Q: The target is a response regulator receiver domain-containing protein from Methylobacteriaceae.

Target sequence: MDQPAPPAPRSDVRPDGTNDPRVLALVVESEAVLRIATADLLAEAGFEVLEAWSAPTATRQIELHTGLRLAIVDADLAGPQGRFVLAQEIAARRPDLSLIVLSAGLSPEPGDLPEQARFAQKPLSAALAREAWERIAR

Starting nanobody: QLQLVESGGGLVQAGGSLRLSCTASGSDVIEGWFRQGPGKEREFVAYILYQHQVMYYADSVKGRFTISRDNAKNTLYLQMNSLKSEDTAVYYCAADVGLPTMTPVWGKGTRVTVSS

Predicted starting complex, target first:
Amino acid sequence: MDQPAPPAPRSDVRPDGTNDPRVLALVVESEAVLRIATADLLAEAGFEVLEAWSAPTATRQIELHTGLRLAIVDADLAGPQGRFVLAQEIAARRPDLSLIVLSAGLSPEPGDLPEQARFAQKPLSAALAREAWERIAR
Amino acid sequence: QLQLVESGGGLVQAGGSLRLSCTASGSDVIEGWFRQGPGKEREFVAYILYQHQVMYYADSVKGRFTISRDNAKNTLYLQMNSLKSEDTAVYYCAADVGLPTMTPVWGKGTRVTVSS
């Protein structure tokens, strides 16, 4: 008896069954298992998902894809002293981009987050992914 | 080279419990559980951050499932309580091989069927 195959790649059919133009999101997360889990939730909500695992790779994706609408940014990426630096840099470069900052750590202090950003605890919830989709893809 | 072997799946009645195990052939860190139900996309179930002992759960399993790790045995566990028919799936463990550009290494899966 053959063992079950590994999990299939995500379908390229959108959740609502249409072929509408894709809405592009970026996931920035250094831990591969968690990065894929986050990307899967966004794809299930309807996003086409790009991935980055470091600040340089995130910056490159943002520069290459001017059509980006959402970035999910791991505050824990740079360690405790730089938790919000990448989010602030992204907001300065792309003030039109929707941002969600995820962390396992403490909630931000006033002024830590760029004004456009929302903070949430890890992991990204299905509800938050759907709320982002509804706000952005209307 | 790296092989992940899941075990502990089976047929169980709704409300029952199962404990899944995942053992790696190497020294890589096994960190998460995913599942794929019939006709569904892959779904994140649970994750444990190896060095910090921080656990994350999908909303659909919070309070019912517990992830844990025995570092001496290089074994990841998923305790599944209060099982529902919606939990029927093939369950896969996943390991991060330490290279941030790589996808996780997946186990071959263990089938869980929850009957009502």
């Amino acid at each position: 008896m053959d063992q079950p195959a590994p999990p299939a790649p995500r379908s390229d059919v959108r959740p609502d069954g249409t072929n509408d133009p894709r809405v592009l999101a970026l996931v920035v997360e250094s831990e591969a298992v968690l990065r894929i889990a986050t990307a899967d939730l966004l794809a299930e909500a309807g996003f086409e998902v790009l991935e980055a695992w470091s600040a340089p790779t995130a910056t490159r994706q943002i520069e290459l894809h001017t059509g980006l609408r959402l970035a999910i940014v791991d505050a824990d990426l740079a360690g405790p002293q730089g938790r919000f630096v990448l989010a602030q840099e992204i907001a300065a470069r792309r003030p039109d981009l929707s941002l969600i900052v995820l962390s396992a750590g403490l909630s931000p202090e006033p002024g830590d987050l760029p004004e456009q950003a929302r903070f949430a605890q890890k992991p990204l919830s299905a509800a938050l992914a759907r709320e982002a989709w509804e706000r952005i893809a209307r | 080279q790296l092989q992940l072997v899941e075990s502990g799946g089976g047929l169980v009645q709704a409300g029952g419990s199962l404990r899944l195990s995942c053992t790696a052939s190497g020294s890589d860190v096994i960190e998460g559980w995913f599942r794929q139900g019939p006709g569904k996309e892959r779904e994140f179930v649970a994750y444990i951050l190896y060095q910090h002992q921080v656990m994350y759960y999908a909303d659909s399993v919070k309070g019912r499932f517990t992830i844990s790790r025995d570092n001496a045995k290089n074994t990841l566990y998923l305790q599944m309580n209060s099982l529902k028919s919606e939990d029927t799936a093939v369950y896969y463990c996943a390991a991060d091989v330490g290279l941030p550009t790589m996808t996780p290494v997946w186990g071959k899966g263990t089938r869980v069927t929850v009957s009502s």

A: Every structure and binding outcome here is a prediction from a modelled interface, not a measurement.

Q: Numbering each chain sequentially, what does the binder mutation Tyr56→Ile do?

A: Predicted affinity rises, and this candidate becomes the baseline. Tyrosine lies against the target's Leu34, Ala104, Lys122 and Pro123. Isoleucine keeps all but Ala104, suggesting that a compact hydrophobic side chain suffices here. Elsewhere, binder Glu41 gains a salt bridge to target Arg10.

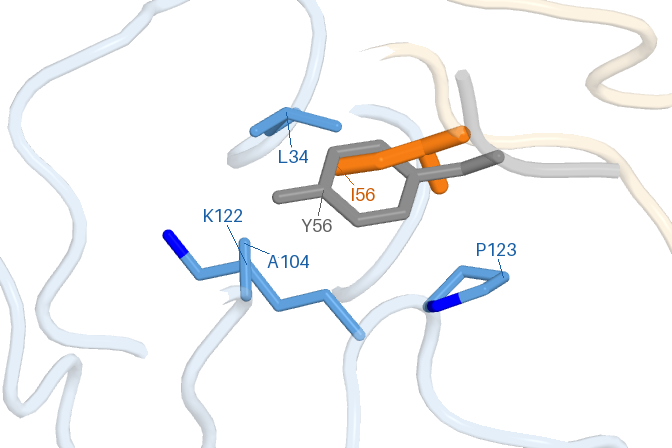
Tyr56→Ile, with the old side chain gray, the new one orange, and target Leu34, Ala104, Lys122 and Pro123 blue. Only one of the repeated predictions is pictured each time, with dashes for its possible hydrogen bonds; the text goes by what most predictions agree on, which may be fewer bonds.

Q: What about Pro100→Tyr with Thr103→Arg?

A: The pair is predicted to be very harmful. In the baseline, binder Pro100 only grazes target Trp53, and Thr103 has no lasting partner. The candidate cannot be placed reliably, so contacts do not explain the loss.

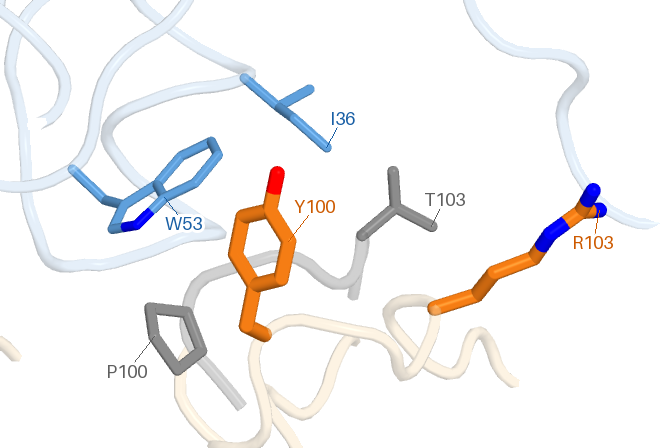
Pro100→Tyr and Thr103→Arg overlaid on the baseline pose, near target Ile36 and Trp53.

Q: And Pro100→Gly with Pro104→Arg?

A: Predicted affinity falls sharply, leaving no dependable pose. Binder Pro104 normally rests on Ala32, Val33 and Ile36 of a target helix. A long, charged arginine may suit that nonpolar patch poorly, while glycine may loosen the binder's loop.

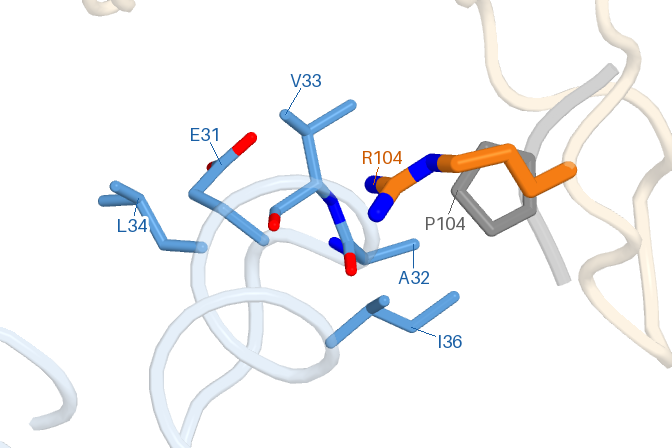
Pro104→Arg overlaid on the baseline pose, beside target Ala32, Val33 and Ile36.

Q: How does Gln53→Pro fare?

A: It is predicted to be harmless but no real help, so the baseline stays. Neither residue holds a steady contact with the target. The pose shifts, with binder Glu41 gaining a hydrogen bond to the backbone of target Ser11 and binder Tyr47 losing one to target Glu31.

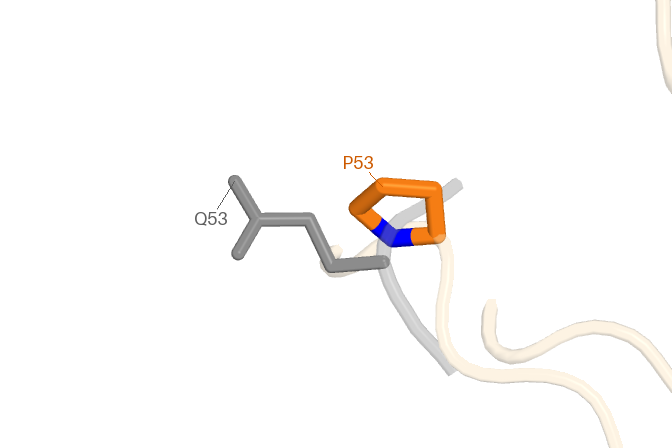
Gln53→Pro, with the old binder laid onto the new pose and no target residue close enough to draw.

Q: What happens with Tyr47→Ile and Pro100→Tyr?

A: The modelled interface deteriorates. Isoleucine preserves tyrosine's packing against target Val33 and Leu34 but cannot hydrogen-bond to target Glu31. The new Tyr100 meets target Ser30 instead of Trp53, and binder Phe44 and Ile56 lose contact with target Pro123 and Lys122, respectively. Either mutation could be responsible.

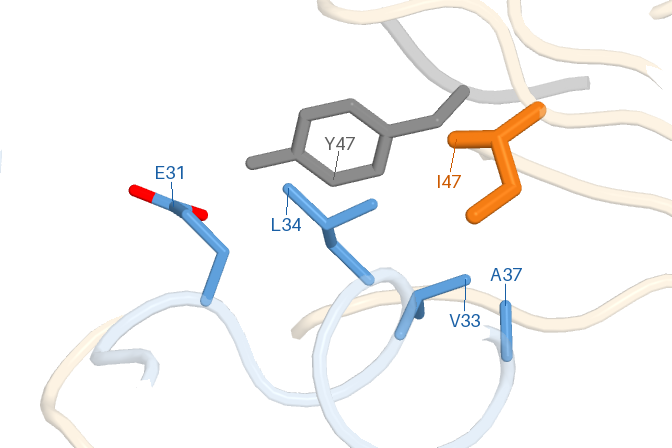
Tyr47→Ile beside target Glu31, Val33, Leu34 and Ala37.

Q: Suppose the mutations are Leu49→Asn and Ile56→Leu?

A: They are predicted to destabilize the complex greatly, and no trustworthy pose emerges. In the baseline, Leu49 leans on target Glu31, and Ile56 on target Leu34, Lys122 and Pro123. Added polarity at one site or altered branching at the other might spoil that fit.

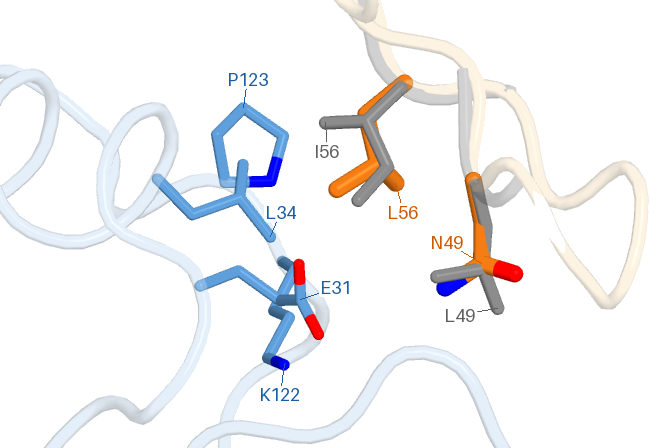
Leu49→Asn and Ile56→Leu overlaid on the baseline pose, with target Glu31, Leu34, Lys122 and Pro123.

Q: What of Glu31→Phe and Gly32→Ala in the binder?

A: Predicted affinity falls. Replacing binder Glu31 removes a negative charge near the target's own Glu31, but both new residues merely brush target Val33, as glycine already does. Binder Phe34, Phe44 and Tyr47 each lose some packing, which may outweigh the relief from repulsion.

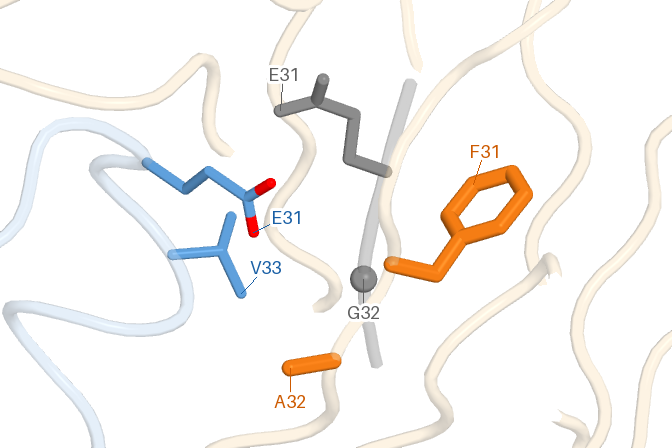
Binder Glu31→Phe and Gly32→Ala near target Glu31 and Val33.

Q: And Ala94→Met alone?

A: This is predicted to be harmful. Alanine just reaches target Val33, whereas methionine lies against target Pro56 in a different pose. Its long side chain may not fit the original arrangement.

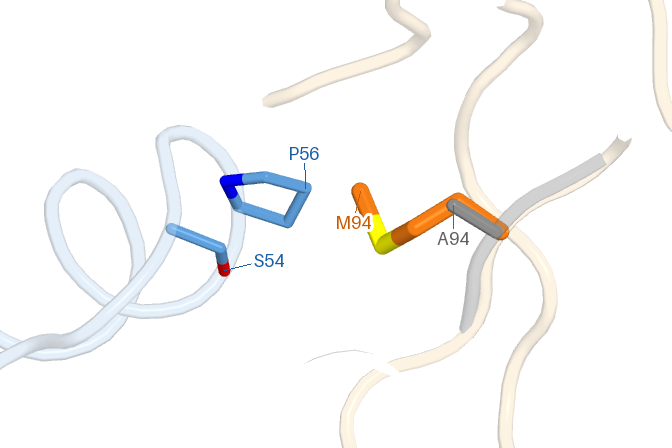
Ala94→Met near target Ser54 and Pro56, with the old binder laid onto the new pose.

Q: What comes of Asp96→Ser with Pro104→Gln?

A: The modelled interface deteriorates severely, and the binder's placement becomes uncertain. Serine removes a like charge near target Glu31, but polar glutamine replaces the proline ring that covers target Ala32, Val33 and Ile36. Losing that ring is a plausible cause, though no candidate isolates it.

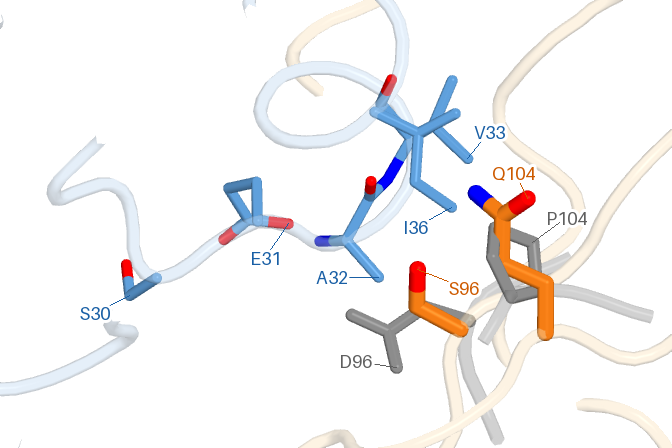
Asp96→Ser and Pro104→Gln with target Glu31, Ala32, Val33 and Ile36.

Q: How about Ile56→Asp with Thr101→Phe?

A: Predicted affinity drops steeply, with no reliable structure to inspect. Binder Thr101 has no consistent partner in this baseline, but Ile56 sits against target Leu34, Lys122 and Pro123. Burying a carboxylate there is probably costly despite the nearby lysine.

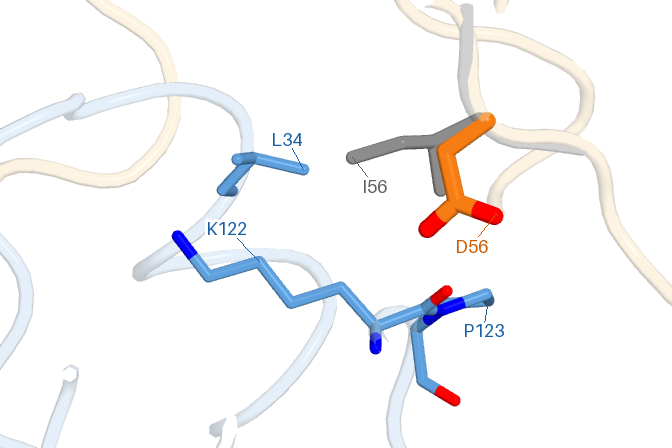
Ile56→Asp overlaid on the baseline pose, among target Leu34, Lys122 and Pro123.

Q: What do Tyr47→Leu and Ala94→Ile do together?

A: They are predicted to stabilize the complex greatly, and both enter the baseline. Leucine gives up the hydrogen bond to target Glu31 but still covers Val33 and Leu34. Isoleucine packs against target Val33, which alanine hardly reaches, and binder Phe44 joins it. Tighter hydrophobic enclosure of that valine may explain the gain, although the mutations' shares are unresolved.

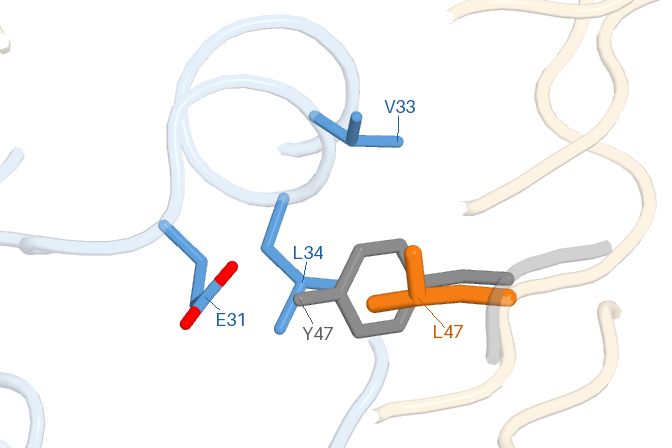
Tyr47→Leu beside target Glu31, Val33 and Leu34.

Q: From there, what about Leu47→Gln and Asp96→Leu?

A: This candidate is predicted to be highly harmful and has no credible pose. Leu96 removes the charge near target Glu31, but Gln47 puts a polar amide where leucine meets target Val33 and Leu34, possibly weakening the hydrophobic cluster.

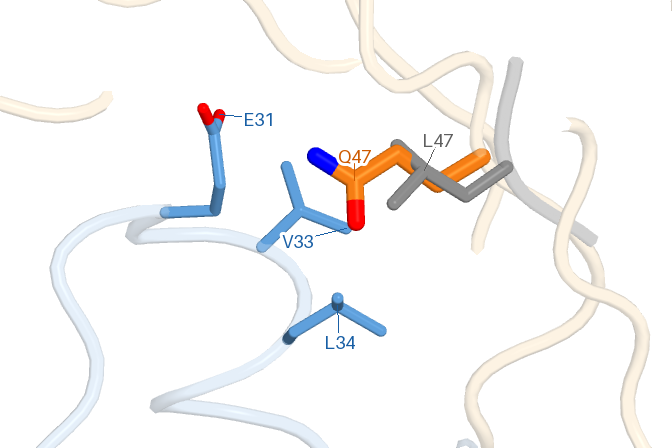
Leu47→Gln with target Glu31, Val33 and Leu34.

Q: And Leu47→Met with Ile56→Tyr?

A: Predicted affinity falls a long way. Met47 still touches target Val33 and Leu34, and Tyr56 still touches target Leu34, Lys122 and Pro123. Binder Phe44 loses target Pro123, and binder Pro100 loses its backbone hydrogen bond to target Arg35, but these changes hardly explain so large a drop.

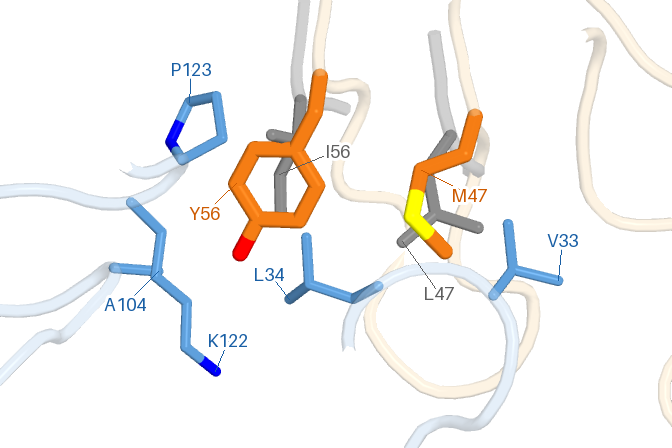
Leu47→Met and Ile56→Tyr with target Val33, Leu34, Ala104, Lys122 and Pro123.

Q: What follows from Asp96→Tyr and Pro100→Gly?

A: They are predicted to destabilize the complex severely, leaving the pose unresolved. Baseline Asp96 sits near target Glu31, while Pro100 rests on target Trp53 and bonds through its backbone to Arg35. Tyrosine may crowd the site, or glycine may make the loop too flexible.

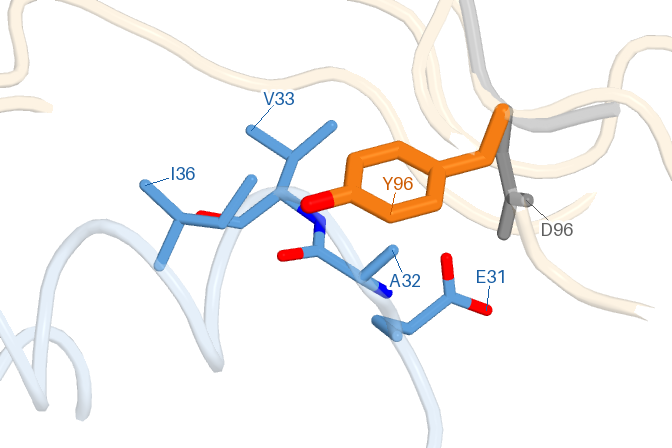
Asp96→Tyr overlaid on the baseline pose, near target Glu31, Ala32, Val33 and Ile36.

Q: How does Pro100→Leu with Thr101→Ile compare?

A: The modelled interface deteriorates greatly. Leu100 makes no lasting contact, while Ile101 takes over the backbone bond to target Arg35 and, like threonine, touches Trp53. Since those partners remain engaged, the cost may lie partly in losing proline's rigidity.

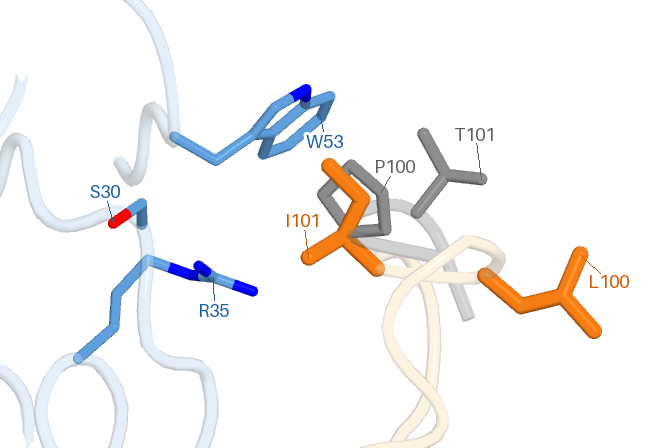
Pro100→Leu and Thr101→Ile near target Ser30, Arg35 and Trp53.

Q: What about Ile30→Lys with Leu47→Tyr?

A: The pair is predicted to be helpful and joins the baseline. Ile30 has no steady partner, whereas lysine forms a salt bridge with target Glu31. Tyr47 hydrogen-bonds to and packs against that glutamate while still covering Val33 and Leu34. The close approach between the two chains' Glu31 residues also disappears. Better pairing of the target's charge probably helps, but neither mutation earns sole credit.

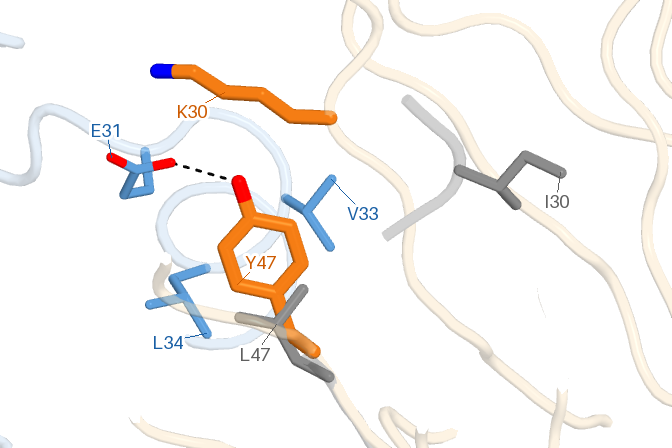
Ile30→Lys and Leu47→Tyr with target Glu31, Val33 and Leu34.

Q: Which candidate is best overall?

A: This last one, with predicted affinity far above the start's. It carries Ile30→Lys, Tyr56→Ile and Ala94→Ile, with tyrosine back at position 47.

Its sequence: QLQLVESGGGLVQAGGSLRLSCTASGSDVKEGWFRQGPGKEREFVAYILYQHQVMIYADSVKGRFTISRDNAKNTLYLQMNSLKSEDTAVYYCIADVGLPTMTPVWGKGTRVTVSS

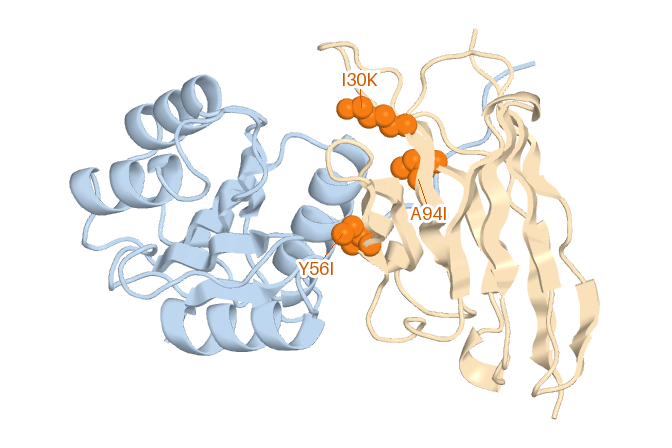
The final complex, with the target pale blue, the binder pale orange and side chains that differ from the start as orange spheres.

Q: What does this target want from a binder?

A: The predictions favor hydrophobic cover for the target's helical Val33, Leu34, Ile36 and Ala37, supplied by binder Phe34, Phe44, Tyr47, Ile94 and Pro104. Position 47 also accommodates leucine alongside Ile94, and compact, branched Ile56 suits the target's Lys122 and Pro123. Around this patch they favor complementary polar groups: binder Lys30 and Tyr47 for target Glu31, and binder Arg42 for target Asp40.

They disfavor methionine at binder position 94. On the evidence of paired mutations only, they also discourage replacing Pro100, Pro104 or Asp96, or placing an amide at 47 or 49 or an acid at 56.